User: A phenylalanine on a beta strand marks this site on small nuclear ribonucleoprotein Sm D2 from Basidiomycota. I want to compare mutants of a 75-residue minibinder against it.

Target sequence: MSQYVNVPRSDLDEGQLRELEQYEIAQGPLSVLQQAVRNHSQVLISLRNNKKLLARVKAFDRHSNMVLENVKEMWTEVPKSKSKKPVHKDRFISKMFLRGDSVVLVLRNIA

Starting binder sequence: SPRRLSPSERRQARILASLSQEEREEFLRFGARGGRPSGDPMDGFYRALAEVFREIDPNFSVELLRELIRIIREQ

The two are predicted to dock like this:
């Protein structure tokens, strides 16, 4: 258990910050991102704007901000006329930053 | 009148604008060390973020980072 959870980050040295980050990662949903980075596996990310990303996580922080690589961004466009079918689109992005607060859900994509 | 930003600088500024002031300050501190490892657990993240910034513009530097942060704060 990290004794530094309630200490302001400005009062912690580098070793104490490392311990705090490891504790926070191990305690919650960031473990999915840690395992994805460790295993070089892809994740599927649902965003608040209804787009999805299939990507490798290069790095992340405690707020779930991420640097992603080999990103396939996917979304659906609904035509103005209801008689026309929705269109599925995607694009590729070699590297991108993703703000953690835009993330709804992160799943490991083992397959 | 404010300095005009290039298209690449506008892309970099949009990323910075999405960060908190604390996150911007941490990124600056990483840049001031020249990207050398320090044992700081966040350095890996900021190294990766710097790679994103350099992919946008290979001439990206800590001096540009400081300038963009100042410009954002003035808006």

Expert: That is target Phe97, which shares the strand surface with Val67 and the charged Asp61 and Lys95. Every structure and outcome here is a prediction, and none rests on a binding measurement. Each mutant is compared with the parent sequence, meaning the best design up to that point.

User: Does Ser18Trp weaken or strengthen the binder's association with the target?

Expert: It is predicted to weaken it greatly. Binder Ser18, in helix 1, makes a backbone hydrogen bond with target Arg99. With tryptophan there, no reliable bound arrangement emerges. The indole is probably too bulky for the space beside the target's Phe97 and Arg99.

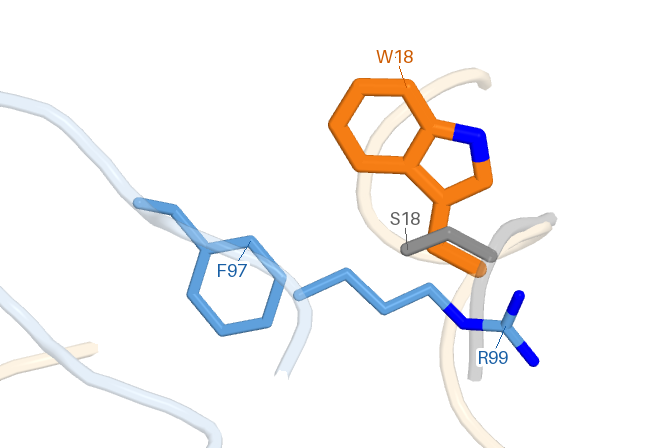
Ser18Trp beside target Phe97 and Arg99, with the old side chain in gray, the new one in orange and target residues in blue. The close-ups each come from a single predicted structure, whose polar contacts are dashed; the text goes by what most predictions agree on, which may be fewer bonds.

User: Does the mutant with Phe45Tyr and Leu49Asp gain or lose affinity?

Expert: It loses a great deal of predicted affinity. Both positions lie in binder helix 3. Phe45 rests on a broad target patch including Ala59, Phe60, Asp61 and Asn65, while Leu49 covers target Val67 and Phe97. The mutant cannot be placed with confidence. Burying a hydroxyl or a carboxylate likely costs too much lost hydration, though their effects cannot be separated.

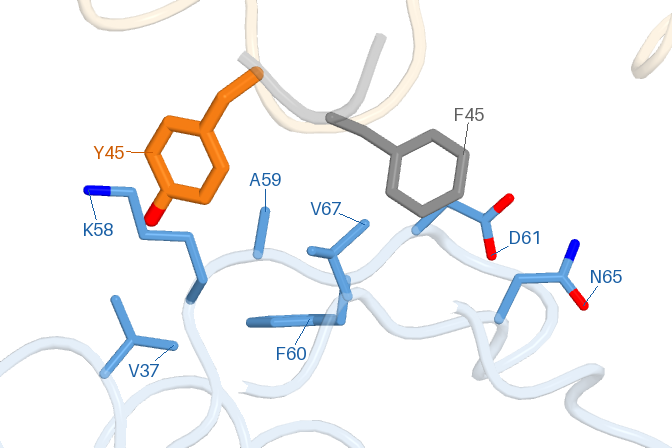
Phe45Tyr laid onto the parent's pose, near target Ala59, Phe60, Asp61, Asn65 and Val67.

User: True or false: Pro41Trp with Ala48Leu changes binding very little.

Expert: False; modelled binding deteriorates sharply. Pro41, in a binder loop, lies against Leu17, Arg18 and Glu21 of a target helix, and Ala48 in binder helix 3 touches target Val67. How the mutant would sit is uncertain. Both replacements add bulk at existing contacts, so either could push the surfaces apart.

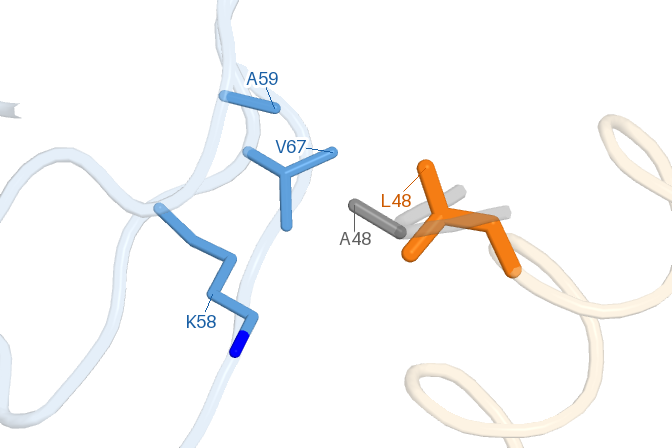
Ala48Leu overlaid on the parent's pose, with target Lys58, Ala59 and Val67.

User: In which direction do Leu19Ile and Glu51Tyr together shift affinity?

Expert: Downward; the expected drop is large. The binder's loop residue Leu19 leans on target Phe97, whereas Glu51 in binder helix 3 only grazes target Lys95. The mutant yields no dependable complex. Isoleucine branches closer to the backbone and may fit the ring poorly, and tyrosine removes a negative charge near the lysine; either could matter.

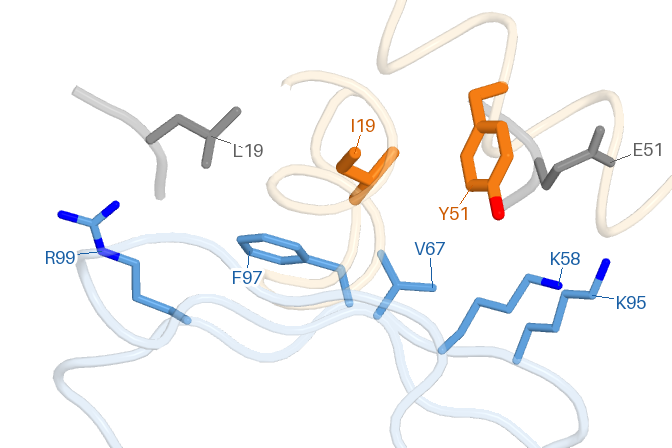
Leu19Ile and Glu51Tyr laid onto the parent's pose, near target Val67, Lys95, Phe97 and Arg99.

User: Does Ala48Val alone weaken or strengthen the association?

Expert: It weakens it severely in the prediction. The methyl group of binder Ala48 meets target Val67, and with valine the binder finds no convincing placement. This suggests that helix 3 passes too close to the target here to accept a branched side chain. Valine's lower helix propensity may contribute.

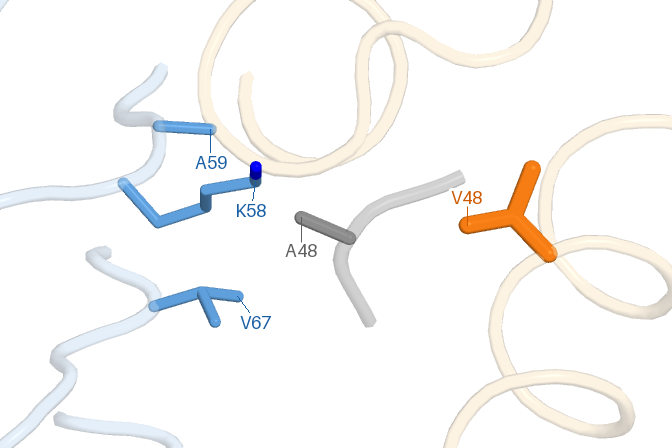
Ala48Val superimposed on the parent's pose, beside target Lys58, Ala59 and Val67.

User: Explain whether Ser18Ala with Val52Leu gains or loses affinity.

Expert: It gains substantially in computed affinity and becomes the parent sequence. Binder Ala18 nestles against target Phe97 and Arg99, in place of serine's backbone hydrogen bond. In helix 3, binder Val52 touches target Val67, while the longer leucine reaches target Lys95, Met96 and Phe97. Binder Glu55 loses its hydrogen bond to target Ser94. Fuller nonpolar cover around the target's phenylalanine plausibly outweighs that loss, but neither replacement can take sole credit.

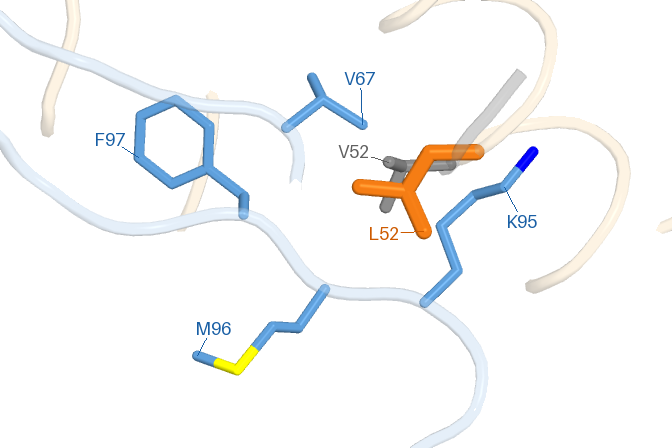
Val52Leu with target Val67, Lys95, Met96 and Phe97.

User: True or false: against this new parent sequence, Ile15Phe with Pro41Gln makes little difference to binding.

Expert: False; predicted binding is far poorer. Ile15 in binder helix 1 contacts target Phe97, and binder Pro41 now rests on target Arg18. The mutant's position on the target is unresolved. A phenyl ring may crowd the target's own, or glutamine may loosen a loop that proline holds rigid.

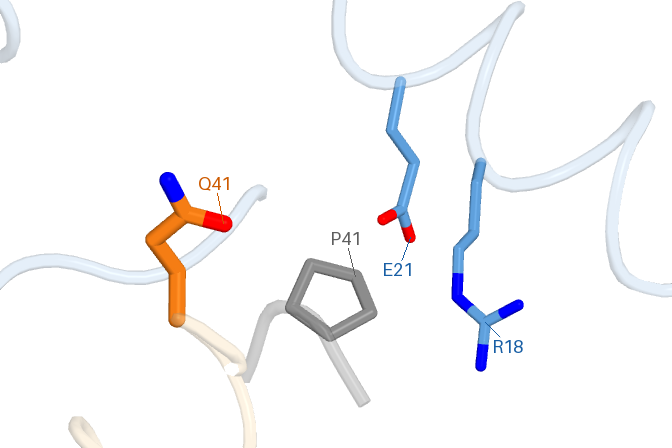
Pro41Gln laid onto the parent's pose, near target Arg18 and Glu21.

User: Predict which way Ala50Tyr shifts affinity.

Expert: Upward; affinity is expected to rise, and Tyr50 joins the parent sequence. Neither alanine nor tyrosine at this helix 3 position keeps a contact with the target. Elsewhere, binder Glu23 comes to lie against target Asp61. The contacts do not clearly explain the gain, although tyrosine might act indirectly by adjusting how the binder's helices fit together.

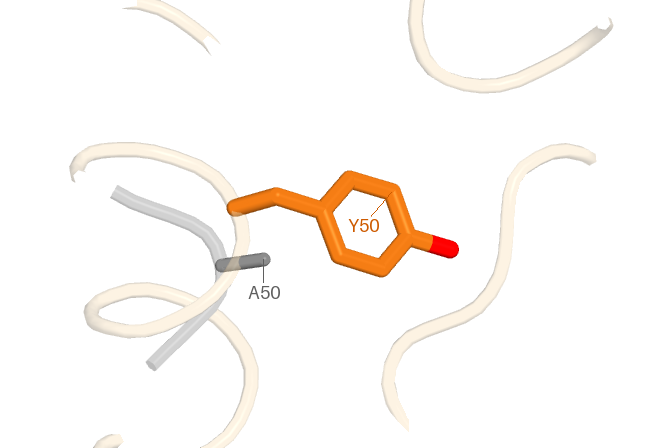
Ala50Tyr, with no target residue close enough to draw.

User: Does Gln21Pro weaken or strengthen the association?

Expert: Neither, by prediction, so the parent sequence keeps glutamine. Position 21 in binder helix 2 has no lasting contact with the target in either form. Proline often disrupts helices, but this one falls near the start of its helix, where it is usually easier to accommodate.

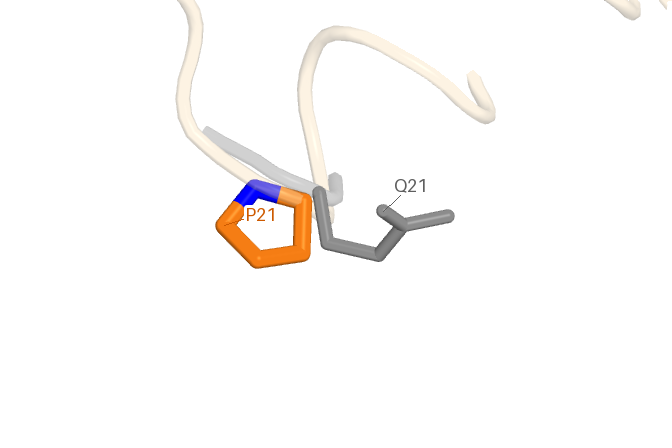
Gln21Pro, with no target residue near enough to appear.

User: Is affinity gained or lost with Leu19Phe and Leu52Val?

Expert: Much of the modelled affinity is lost. Binder Phe19 still touches target Phe97, as leucine does. Binder residue 52, however, withdraws from target Lys95 and Phe97 to Val67 and Lys95. Binder Glu55 regains its hydrogen bond to target Ser94 but gives up its packing and salt bridge with target Lys95, and binder Glu23 no longer rests on target Asp61. Valine's shorter reach is a plausible cause, though the larger ring at position 19 may share the blame.

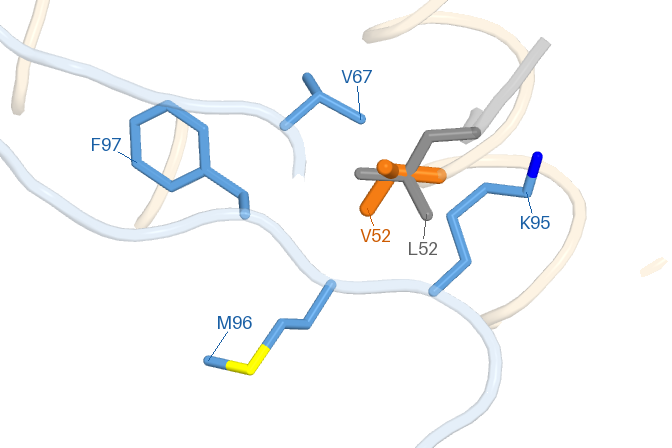
Leu52Val among target Val67, Lys95, Met96 and Phe97.

User: True or false: Arg33Ala changes binding very little.

Expert: True; computed binding is about the same, and the replacement is not carried forward. Neither side chain at this position in binder helix 2 engages the target consistently. Alanine suits helices, so trimming the arginine probably leaves both fold and interface intact.

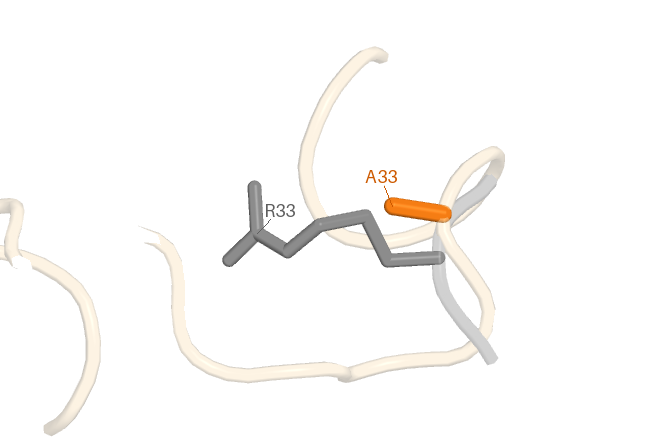
Arg33Ala, with no target residue within drawing distance.

User: Which way does affinity move with Glu23Val and Phe45Asp?

Expert: Steeply downward, according to the prediction. Glu23 in binder helix 2 lies against target Asp61 despite their like charges, and binder Phe45 covers target Ala59, Phe60, Asp61 and Asn65. No trustworthy complex emerges for the mutant. Valine would remove one repulsion, but aspartate strips away the ring and brings a new negative charge toward the same target aspartate. That seems the likelier problem, although the pair does not isolate it.

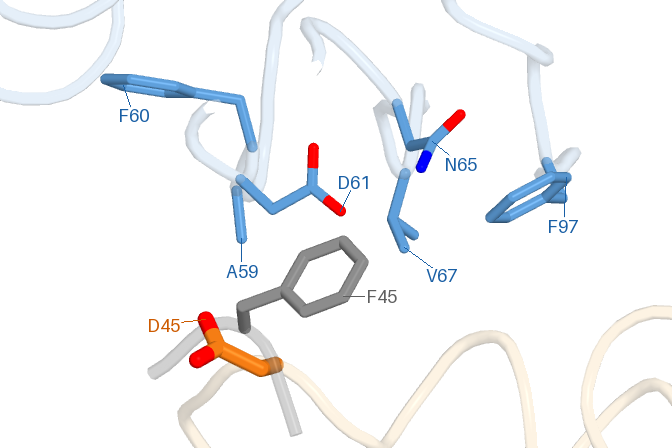
Phe45Asp overlaid on the parent's pose, with target Ala59, Phe60, Asp61, Asn65, Val67 and Phe97.

User: Does Leu49His strengthen the association or weaken it?

Expert: It is predicted to weaken it markedly. Binder Leu49 presses on target Phe97 from helix 3, and the histidine mutant has no well-defined docking. A flat, polar imidazole is probably a poor substitute for leucine in this nonpolar cluster. That reading also fits the earlier mutant containing Leu49Asp.

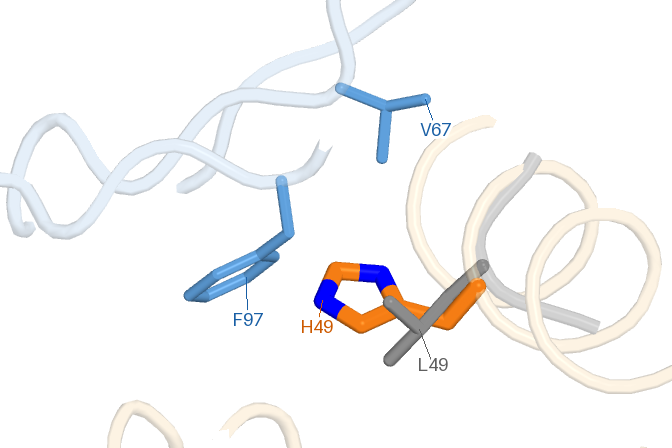
Leu49His laid onto the parent's pose, beside target Val67 and Phe97.

User: Explain whether Ala18Ser with Leu52Asn gains or loses affinity.

Expert: It loses heavily in predicted affinity. Binder Ala18 contacts target Phe97 and Arg99, and binder Leu52 contacts target Lys95 and Phe97. The mutant's binding geometry is uncertain. Both replacements put polar groups beside the target's ring, where they would presumably shed water without finding good hydrogen-bond partners.

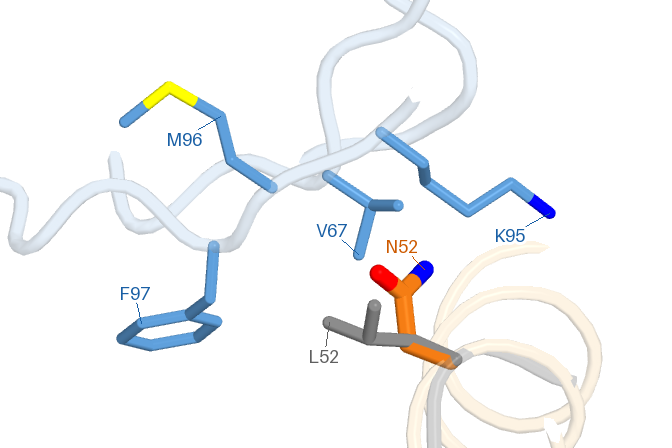
Leu52Asn superimposed on the parent's pose, near target Val67, Lys95, Met96 and Phe97.

User: True or false: Asp40Tyr leaves binding much as it is.

Expert: True in the prediction, and the parent sequence retains aspartate. Asp40, in a binder loop, only brushes target Glu14 and Arg18, and tyrosine makes no persistent contact. Binder Glu23 also stops packing against target Asp61, which suggests that neither that contact nor this loop side chain contributes much.

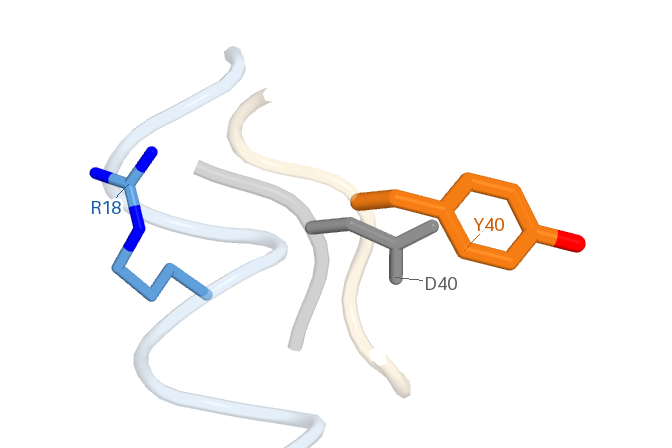
Asp40Tyr near target Arg18.

User: Predict the direction in which Leu52Ser with Arg73Glu shifts affinity.

Expert: Downward; a large fall is expected. Binder Leu52 spans target Lys95 and Phe97, while Arg73 in binder helix 4 has no stable target contact. The mutant cannot be positioned reliably. Small, polar serine probably leaves the target's ring partly uncovered, though an effect of the charge reversal cannot be excluded.

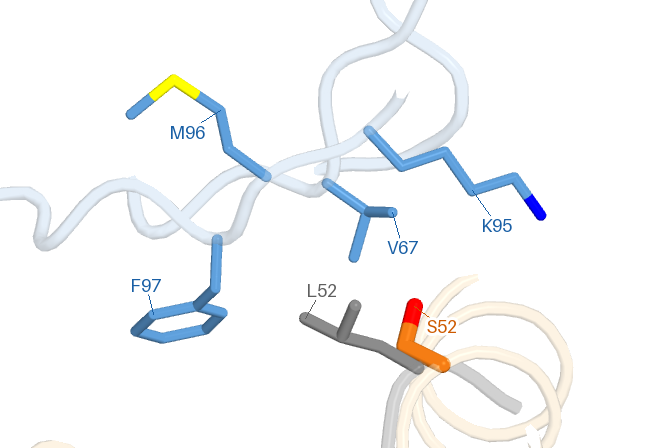
Leu52Ser with target Val67, Lys95, Met96 and Phe97.

User: Which design ranks best overall?

Expert: The one carrying Ser18Ala, Ala50Tyr and Val52Leu. It is predicted to bind far better than the starting binder, and its interface is modelled with confidence.

Its sequence: SPRRLSPSERRQARILAALSQEEREEFLRFGARGGRPSGDPMDGFYRALYELFREIDPNFSVELLRELIRIIREQ

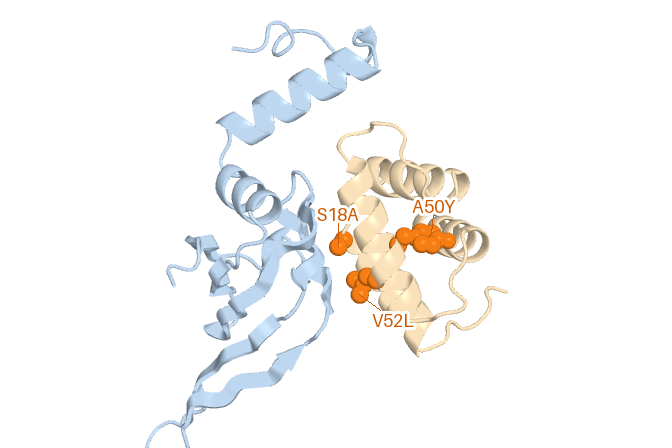
The whole final complex, with the target in pale blue, the binder in pale orange and side chains that differ from the start as orange spheres.

User: What does this target want from a binder?

Expert: The predictions favor a close-fitting nonpolar collar around target Phe97, formed by binder Ile15, Ala18, Leu19, Leu49 and Leu52. They point to a small side chain at 18 and leucine's reach at 52. Alongside, they favor binder Phe45 over target Ala59, Phe60, Asp61 and Asn65, a compact Ala48 against target Val67, and Pro41 against target Arg18. At the rim, binder Met42 touches target Asp61, and binder Glu51 and Glu55 form salt bridges with target Lys95. Binder Tyr50 is favored without any steady target contact.

The predictions disfavor polar or charged groups at binder positions 45, 49 and 52, and added bulk at 48 or a large ring at 18. The evidence is most direct at 18, 48 and 49, where single replacements sharply lower predicted binding; the other losses come from paired changes. Positions 21, 33 and 40 tolerate the replacements examined, with no predicted gain.